Biochemist: What surface does this 67-residue minibinder cover on its target, an RNA methyltransferase substrate-binding domain-containing protein from Campylobacter?

The target sequence: MIIYGKQLFLHIIKNYKKNVKTVYLAKECDKALFSQIVGVGAPIKRVDNQKAQALARGGNHQGFLAEVKEFEFKSIDEIKKQNFIAVLCGLSDVGNIGAIVRTAYALGCGGIVVVAKNLAMEGILRASSAAAYEANIALVED

The starting binder: MKEFVELAKRKVEKNGAKFRVVEFEYGEDKGVSFYVEGEDEPFFIILEDKDGNLAALFRKEYLHLLQ

Structural biologist: It covers a target strand, Phe84 to Leu88, the flanking loops, and a helix running from Asn96 to Leu107. The binder's fourth strand pairs with that target strand. Every residue we name from 80 upward is the target's; lower numbers are the binder's. All structures and binding outcomes here come from computer prediction, not measurement.

Biochemist: Take Ala56 to Gln with Phe58 to His, in the fourth strand. Their backbones hydrogen-bond to the target's Val87 and Ile85 respectively, and Phe58 packs against both. Is predicted binding better, worse or the same?

Structural biologist: Better, so this variant becomes the incumbent, the design to beat. The backbone bonds persist, position 58 loses its packing, and the binder's Lys60 gains packing against Asn83. Polar side chains may suit this face of the strand, but neither mutation can be credited alone.

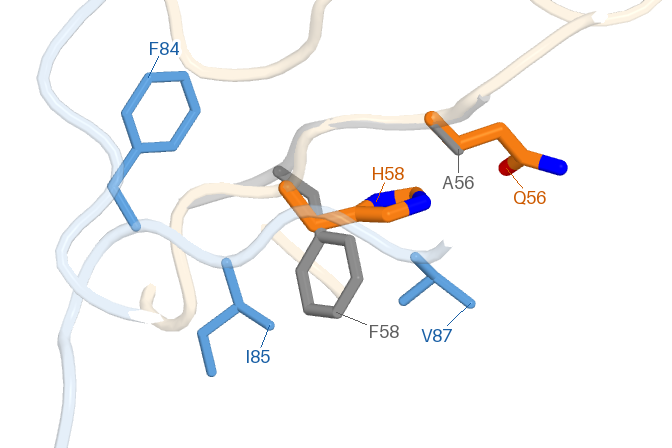
Phe58 to His and Ala56 to Gln near Phe84, Ile85 and Val87, with old side chains gray, new ones orange and target residues blue. These views use one predicted model apiece and draw its polar contacts as dashes; the discussion ignores those that don't recur across predictions.

Biochemist: Gln56 and His58 hold the target through their backbones. Characterise the effect of Gln56 to Trp with His58 to Met.

Structural biologist: Unfavourable: predicted binding suffers. Both backbone bonds remain and Trp56 adds packing on Val87 and Cys89, so the contacts don't explain the decline. Extra hydrophobic contact is no guarantee of improvement.

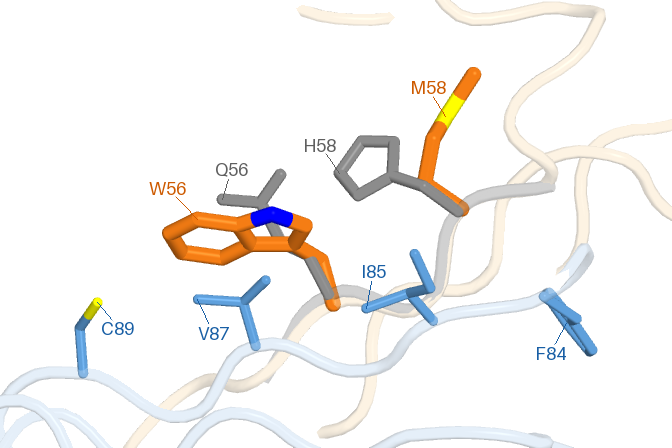
Gln56 to Trp and His58 to Met beside the target's Ile85, Val87 and Cys89.

Biochemist: In the binder's loops, Lys50 hydrogen-bonds to Asn96 and Glu61 grazes Asn83. Does Lys50 to Phe with Glu61 to His improve on the incumbent?

Structural biologist: No, predicted binding declines. Neither new residue keeps a steady hold on the target. Phenylalanine cannot replace the lysine's hydrogen bond, which may contribute.

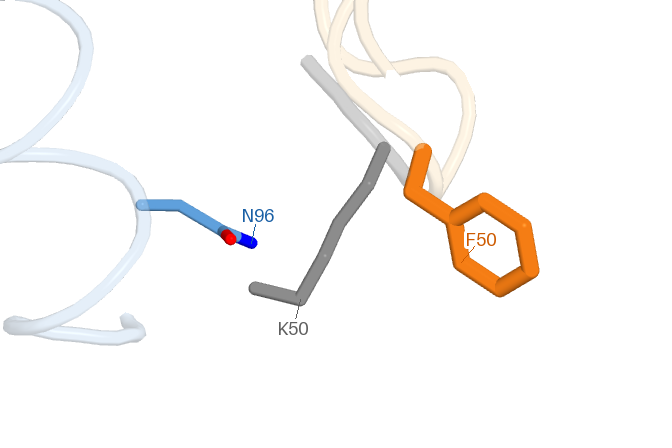
Lys50 to Phe near the target's Asn96.

Biochemist: In the fourth strand, Ala55 touches Leu88, while Leu57 nestles among Phe84, Ala86, Ala104, Leu107 and Cys109. True or false: Ala55 to Arg with Leu57 to Asp strengthens binding.

Structural biologist: False; predicted binding gets far weaker, and no reliable complex emerges. Both mutations put charge against nonpolar surface, where shedding water is probably too costly.

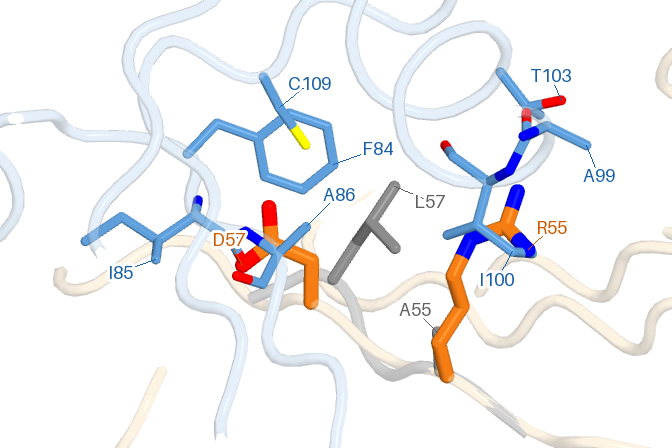
Leu57 to Asp and Ala55 to Arg, overlaid on the earlier design's pose, near the target's Phe84, Ala86, Ile100 and Cys109.

Biochemist: Ala8, in the binder's helix, has no stable target contact, and Gln56 has its backbone bond to Val87. How does Ala8 to Gln with Gln56 to Ala compare?

Structural biologist: It is predicted to be worse, with those contacts unchanged. Glutamine at 56 may help in some way they don't show, or the helix mutation may disturb the binder itself.

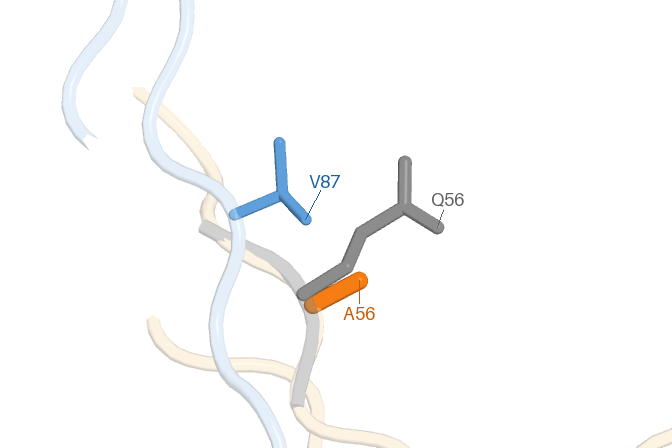
Gln56 to Ala beside the target's Val87.

Biochemist: Asp29, in the second strand, hydrogen-bonds to Thr103; Ile45, in the third, rests on Phe84. What is the effect of Asp29 to Lys with Ile45 to Val?

Structural biologist: Strongly unfavourable in the prediction, with no dependable docking. Lysine may be too long to bond with Thr103, and valine may fall short of Phe84.

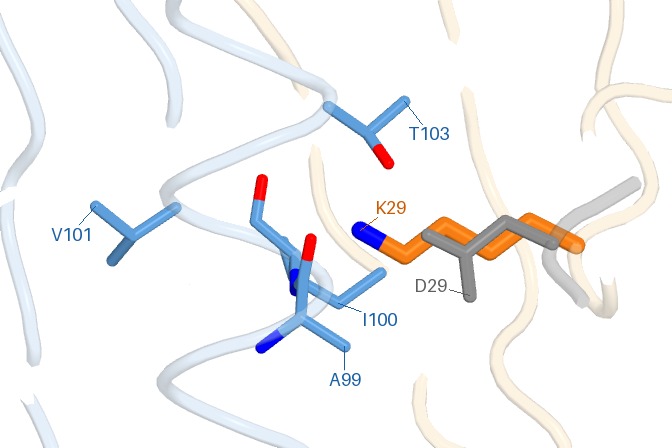
Asp29 to Lys, overlaid on the earlier design's pose, near the target's Ala99, Ile100 and Thr103.

Biochemist: Ile45 and the fourth strand's Arg59 both lean on Phe84. Does Ile45 to Met with Arg59 to Tyr improve binding?

Structural biologist: No, predicted binding declines sharply. Both still touch Phe84, with Met45 also reaching Leu107 and Tyr59 reaching Asn83, but the binder's Asp49 loses its hydrogen bond and packing with Asn96. Repacking one end of the interface may pull the other away.

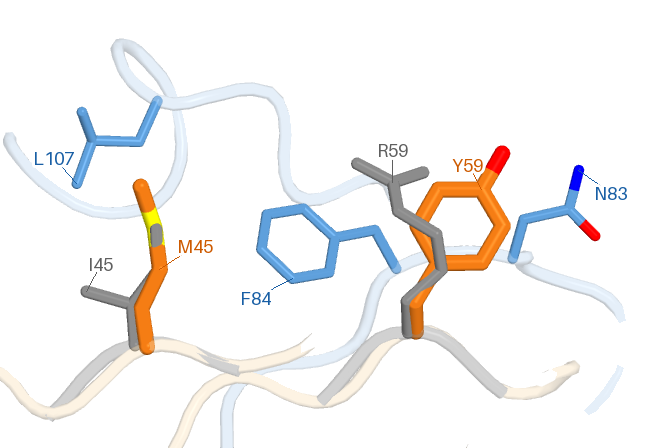
Arg59 to Tyr and Ile45 to Met around the target's Asn83, Phe84 and Leu107.

Biochemist: Gln56 pairs with Val87. Lys60, just past the strand, hydrogen-bonds to the backbones of Lys80 and Asn83 and packs against the latter. True or false: Gln56 to Glu with Lys60 to Glu strengthens binding.

Structural biologist: False; predicted binding is far weaker, and the placement is uncertain. Lysine can donate a hydrogen bond to a backbone carbonyl, whereas glutamate cannot. That is a plausible cause, although the new charge at 56 could matter too.

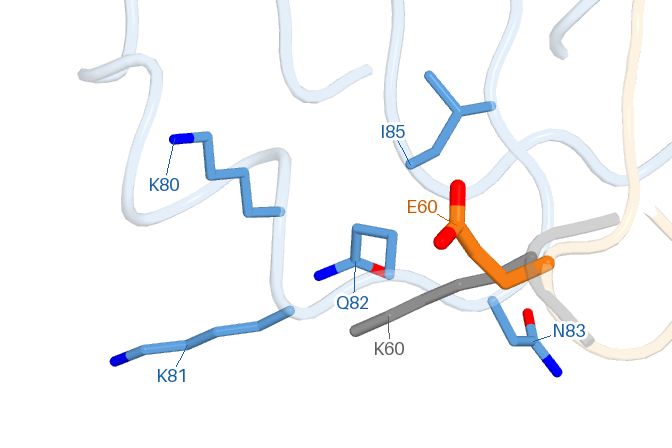
Lys60 to Glu near the target's Lys80, Lys81 and Asn83.

Biochemist: Val21, in the first strand, makes no lasting target contact, and Asp29 bonds to Thr103. Is Val21 to Thr with Asp29 to Asn better, worse or the same?

Structural biologist: Far better in the prediction, making this the incumbent, with Gln56 and His58 retained. Asn29 keeps the hydrogen bond and now packs against Ile100 and Thr103, while Thr21 stays clear of the target. A neutral amide probably settles against this partly nonpolar helix more easily than a carboxylate, though Thr21 could help indirectly.

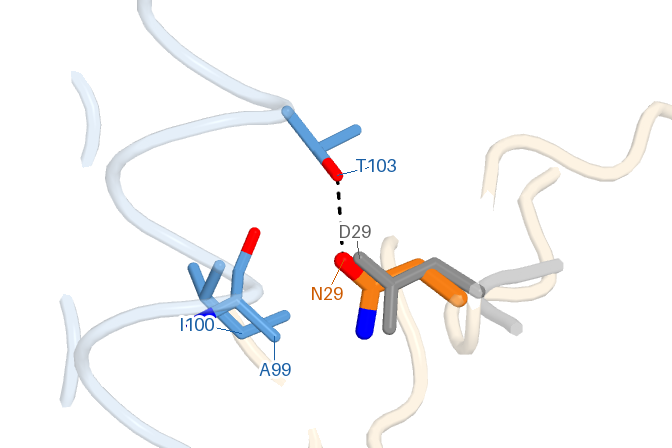
Asp29 to Asn beside the target's Ala99, Ile100 and Thr103.

Biochemist: Asp49, in the third strand, bonds to and packs against Asn96; Glu61 has no steady partner. Characterise Asp49 to Phe with Glu61 to Asp.

Structural biologist: Very unfavourable for predicted binding, leaving no trustworthy arrangement. The likelier cause is Phe49, which puts a bulky ring where Asn96 had a polar partner.

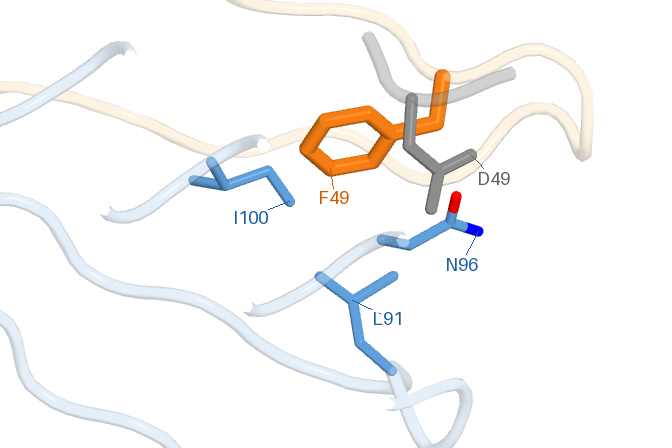
Asp49 to Phe near the target's Leu91, Asn96 and Ile100.

Biochemist: Asn29 touches Ile100 and bonds to Thr103, and Gln56 pairs with Val87. Is binding improved by Asn29 to Leu with Gln56 to Ala?

Structural biologist: No, it is predicted to fall steeply. Ala56 keeps the backbone bond, and Leu29 keeps the packing but cannot hydrogen-bond to Thr103. The binder's Phe24, Tyr26 and Leu47 lose touch with Leu107, Ala106 and Ile100 respectively. The missing bond may help seat the sheet on the helix, though Ala56 also featured in an earlier decline.

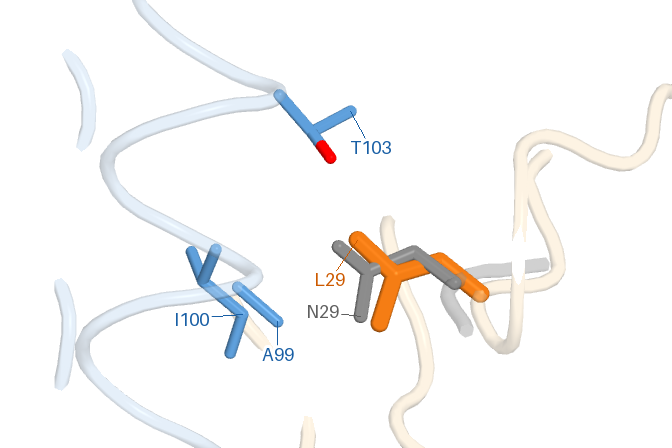
Asn29 to Leu against the target's Ile100 and Thr103.

Biochemist: Leu54, in the fourth strand, only brushes Cys89 and Leu91, while Leu57 fills the pocket between the target's strand and helix. True or false: Leu54 to Asp with Leu57 to Tyr strengthens binding.

Structural biologist: False; predicted binding is much weaker, without a convincing complex. Tyrosine may overfill the pocket, and aspartate, a poor strand former, may unsettle the binder.

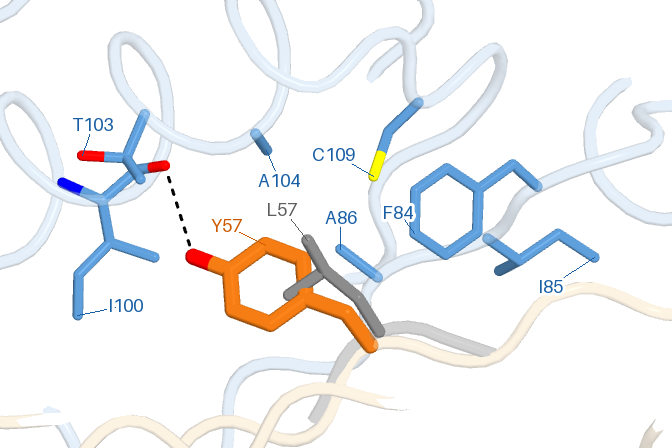
Leu57 to Tyr amid the target's Phe84, Ala86, Ala104 and Cys109.

Biochemist: Lys50 now packs against Asn96, and Leu57 sits in that pocket. Where does Lys50 to Leu with Leu57 to Ile stand?

Structural biologist: About level in predicted binding, so the incumbent stays. Leu50 just skims Asn96. Ile57 keeps Phe84, Ala86, Ala104 and Cys109, although both it and the binder's Leu47 lose Leu107. The pocket seems to accept another aliphatic side chain of the same size.

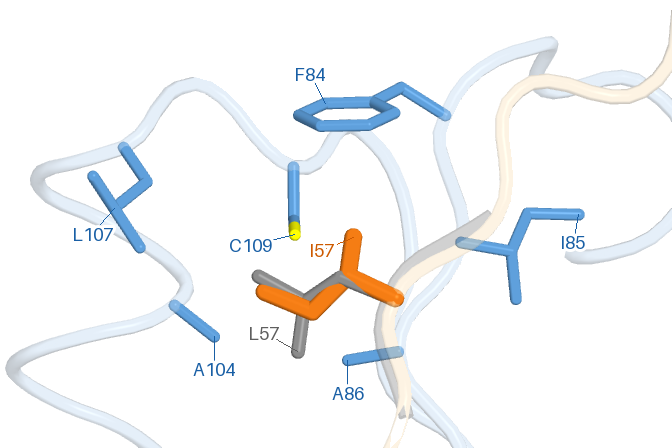
Leu57 to Ile among the target's Phe84, Ala86, Ala104, Leu107 and Cys109.

Biochemist: Asn29 engages Ile100 and Thr103, and Arg59 lies on Phe84. What follows from Asn29 to Asp with Arg59 to His?

Structural biologist: Predicted binding suffers badly. Asp29 still bonds to and touches Thr103, but it and the binder's Leu47 both lose Ile100. His59 contacts Asn83 and Phe84. This fits a preference for no charge at 29, without clearing the histidine.

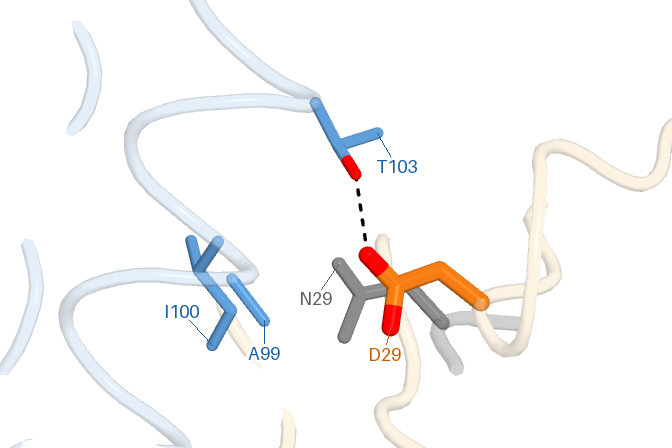
Asn29 to Asp near the target's Ile100 and Thr103.

Biochemist: Glu28, in a loop, glances off Ala99; Leu47, in the third strand, covers Ile100, Thr103 and Leu107. Does Glu28 to Trp with Leu47 to Gln bind better?

Structural biologist: No, predicted binding drops heavily, and the binder has no well-defined position. Glutamine is probably too polar for that stretch of helix, though the tryptophan's bulk could also interfere.

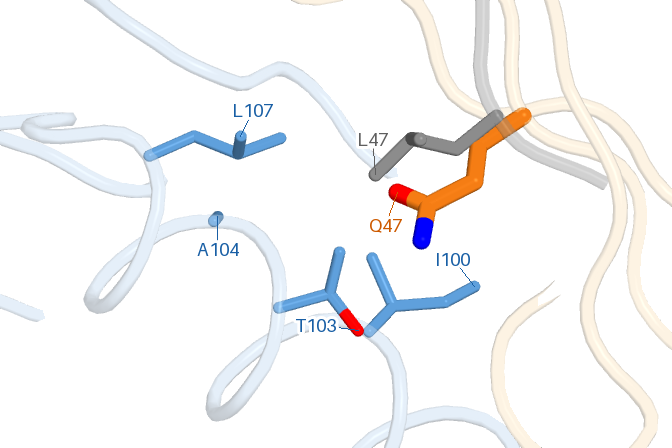
Leu47 to Gln facing the target's Ile100, Thr103, Ala104 and Leu107.

Biochemist: Glu48, in the third strand, hardly reaches Ile100, and Asn53, in the fourth, packs against Leu91. True or false: Glu48 to Tyr with Asn53 to Arg strengthens binding.

Structural biologist: False; the prediction is far weaker binding. Neither new residue holds the target steadily. The binder's Leu54 gains Ile100, but Phe24 and Ile45 lose Leu107, and Asn29 stops packing on Thr103. These larger side chains may shift the whole sheet.

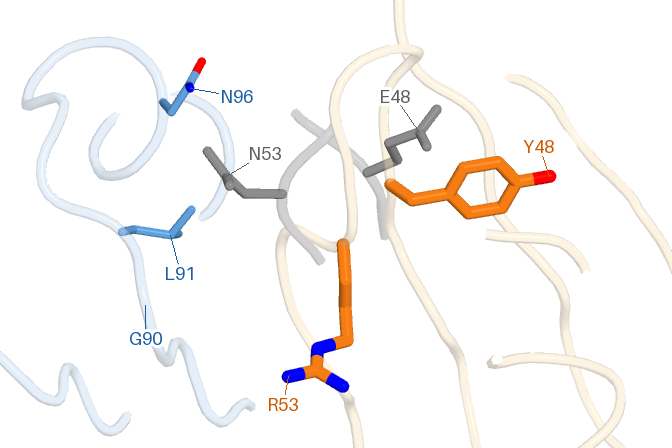
Asn53 to Arg and Glu48 to Tyr near the target's Gly90, Leu91 and Asn96.

Biochemist: Glu28 has that faint contact with Ala99, and Gln56 its bond to Val87. Is Glu28 to Asp with Gln56 to Lys better, worse or the same?

Structural biologist: Much the same in the prediction, and the incumbent stands. Asp28 has no consistent contact, and Lys56 preserves the backbone bond. The Ala99 contact looks dispensable, and another long polar residue appears acceptable at 56.

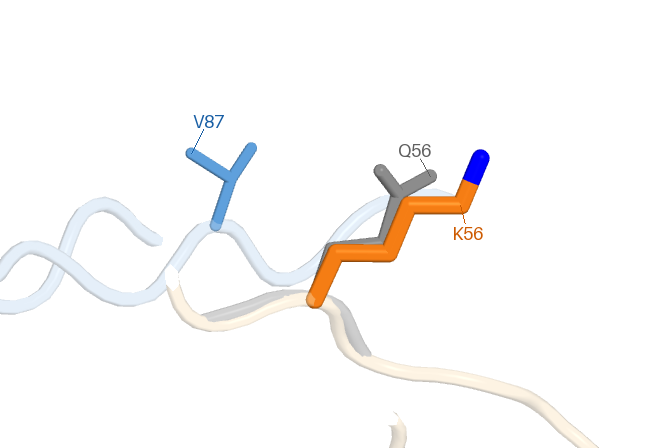
Gln56 to Lys beside the target's Val87.

Biochemist: With Asn29 against Ile100 and Thr103, and Arg59 against Phe84, characterise Asn29 to Trp with Arg59 to Ile.

Structural biologist: Highly unfavourable: predicted binding suffers, and no credible docking remains. Tryptophan probably cannot fit where asparagine does, though losing the arginine may contribute.

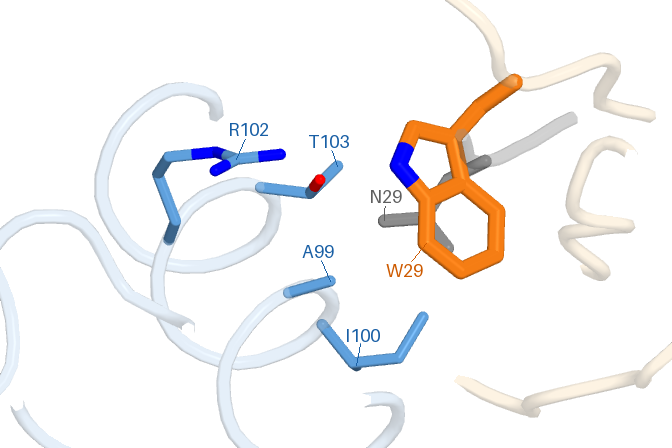
Asn29 to Trp near the target's Ala99, Ile100, Arg102 and Thr103.

Biochemist: Which design comes out best overall?

Structural biologist: The one carrying Val21 to Thr, Asp29 to Asn, Ala56 to Gln and Phe58 to His. It is predicted to bind far better than the start, with a confidently modelled interface.

Its sequence: MKEFVELAKRKVEKNGAKFRTVEFEYGENKGVSFYVEGEDEPFFIILEDKDGNLAQLHRKEYLHLLQ

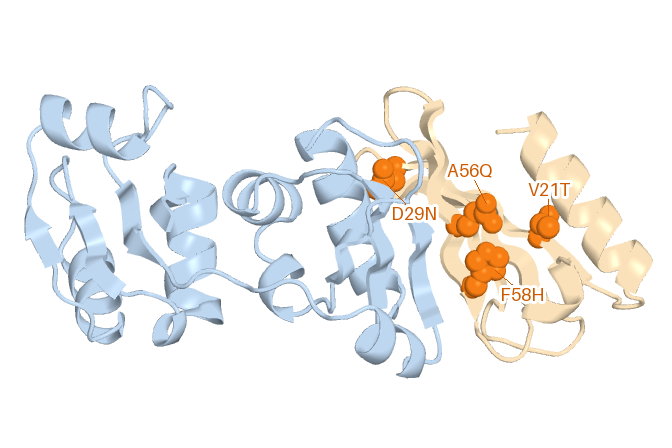
The final complex, with the target pale blue, the binder pale orange and side chains that differ from the start as orange spheres.

Biochemist: So what does this target want from a binder?

Structural biologist: The predictions favour backbone pairing from binder positions 56 and 58 to the target's Val87 and Ile85, with polar side chains there: Gln or Lys at 56, His at 58. Alongside lies a hydrophobic core, with Leu or Ile in the pocket at 57, a small Ala55, and Phe24, Tyr26, Ile45 and Leu47 covering the target's helix and Phe84.

Position 29 does best with a compact, neutral hydrogen-bonding partner for Thr103. At the ends, the predictions favour keeping Asp49 by Asn96, Asn53 by Leu91, Arg59 on Phe84 and Lys60 by the Lys80 backbone.

They disfavour charged or polar residues at 47, 55 and 57, aromatic bulk at 29, 49 and 57, and an acid at 60. Because every variant pairs mutations, each single-position preference remains an inference.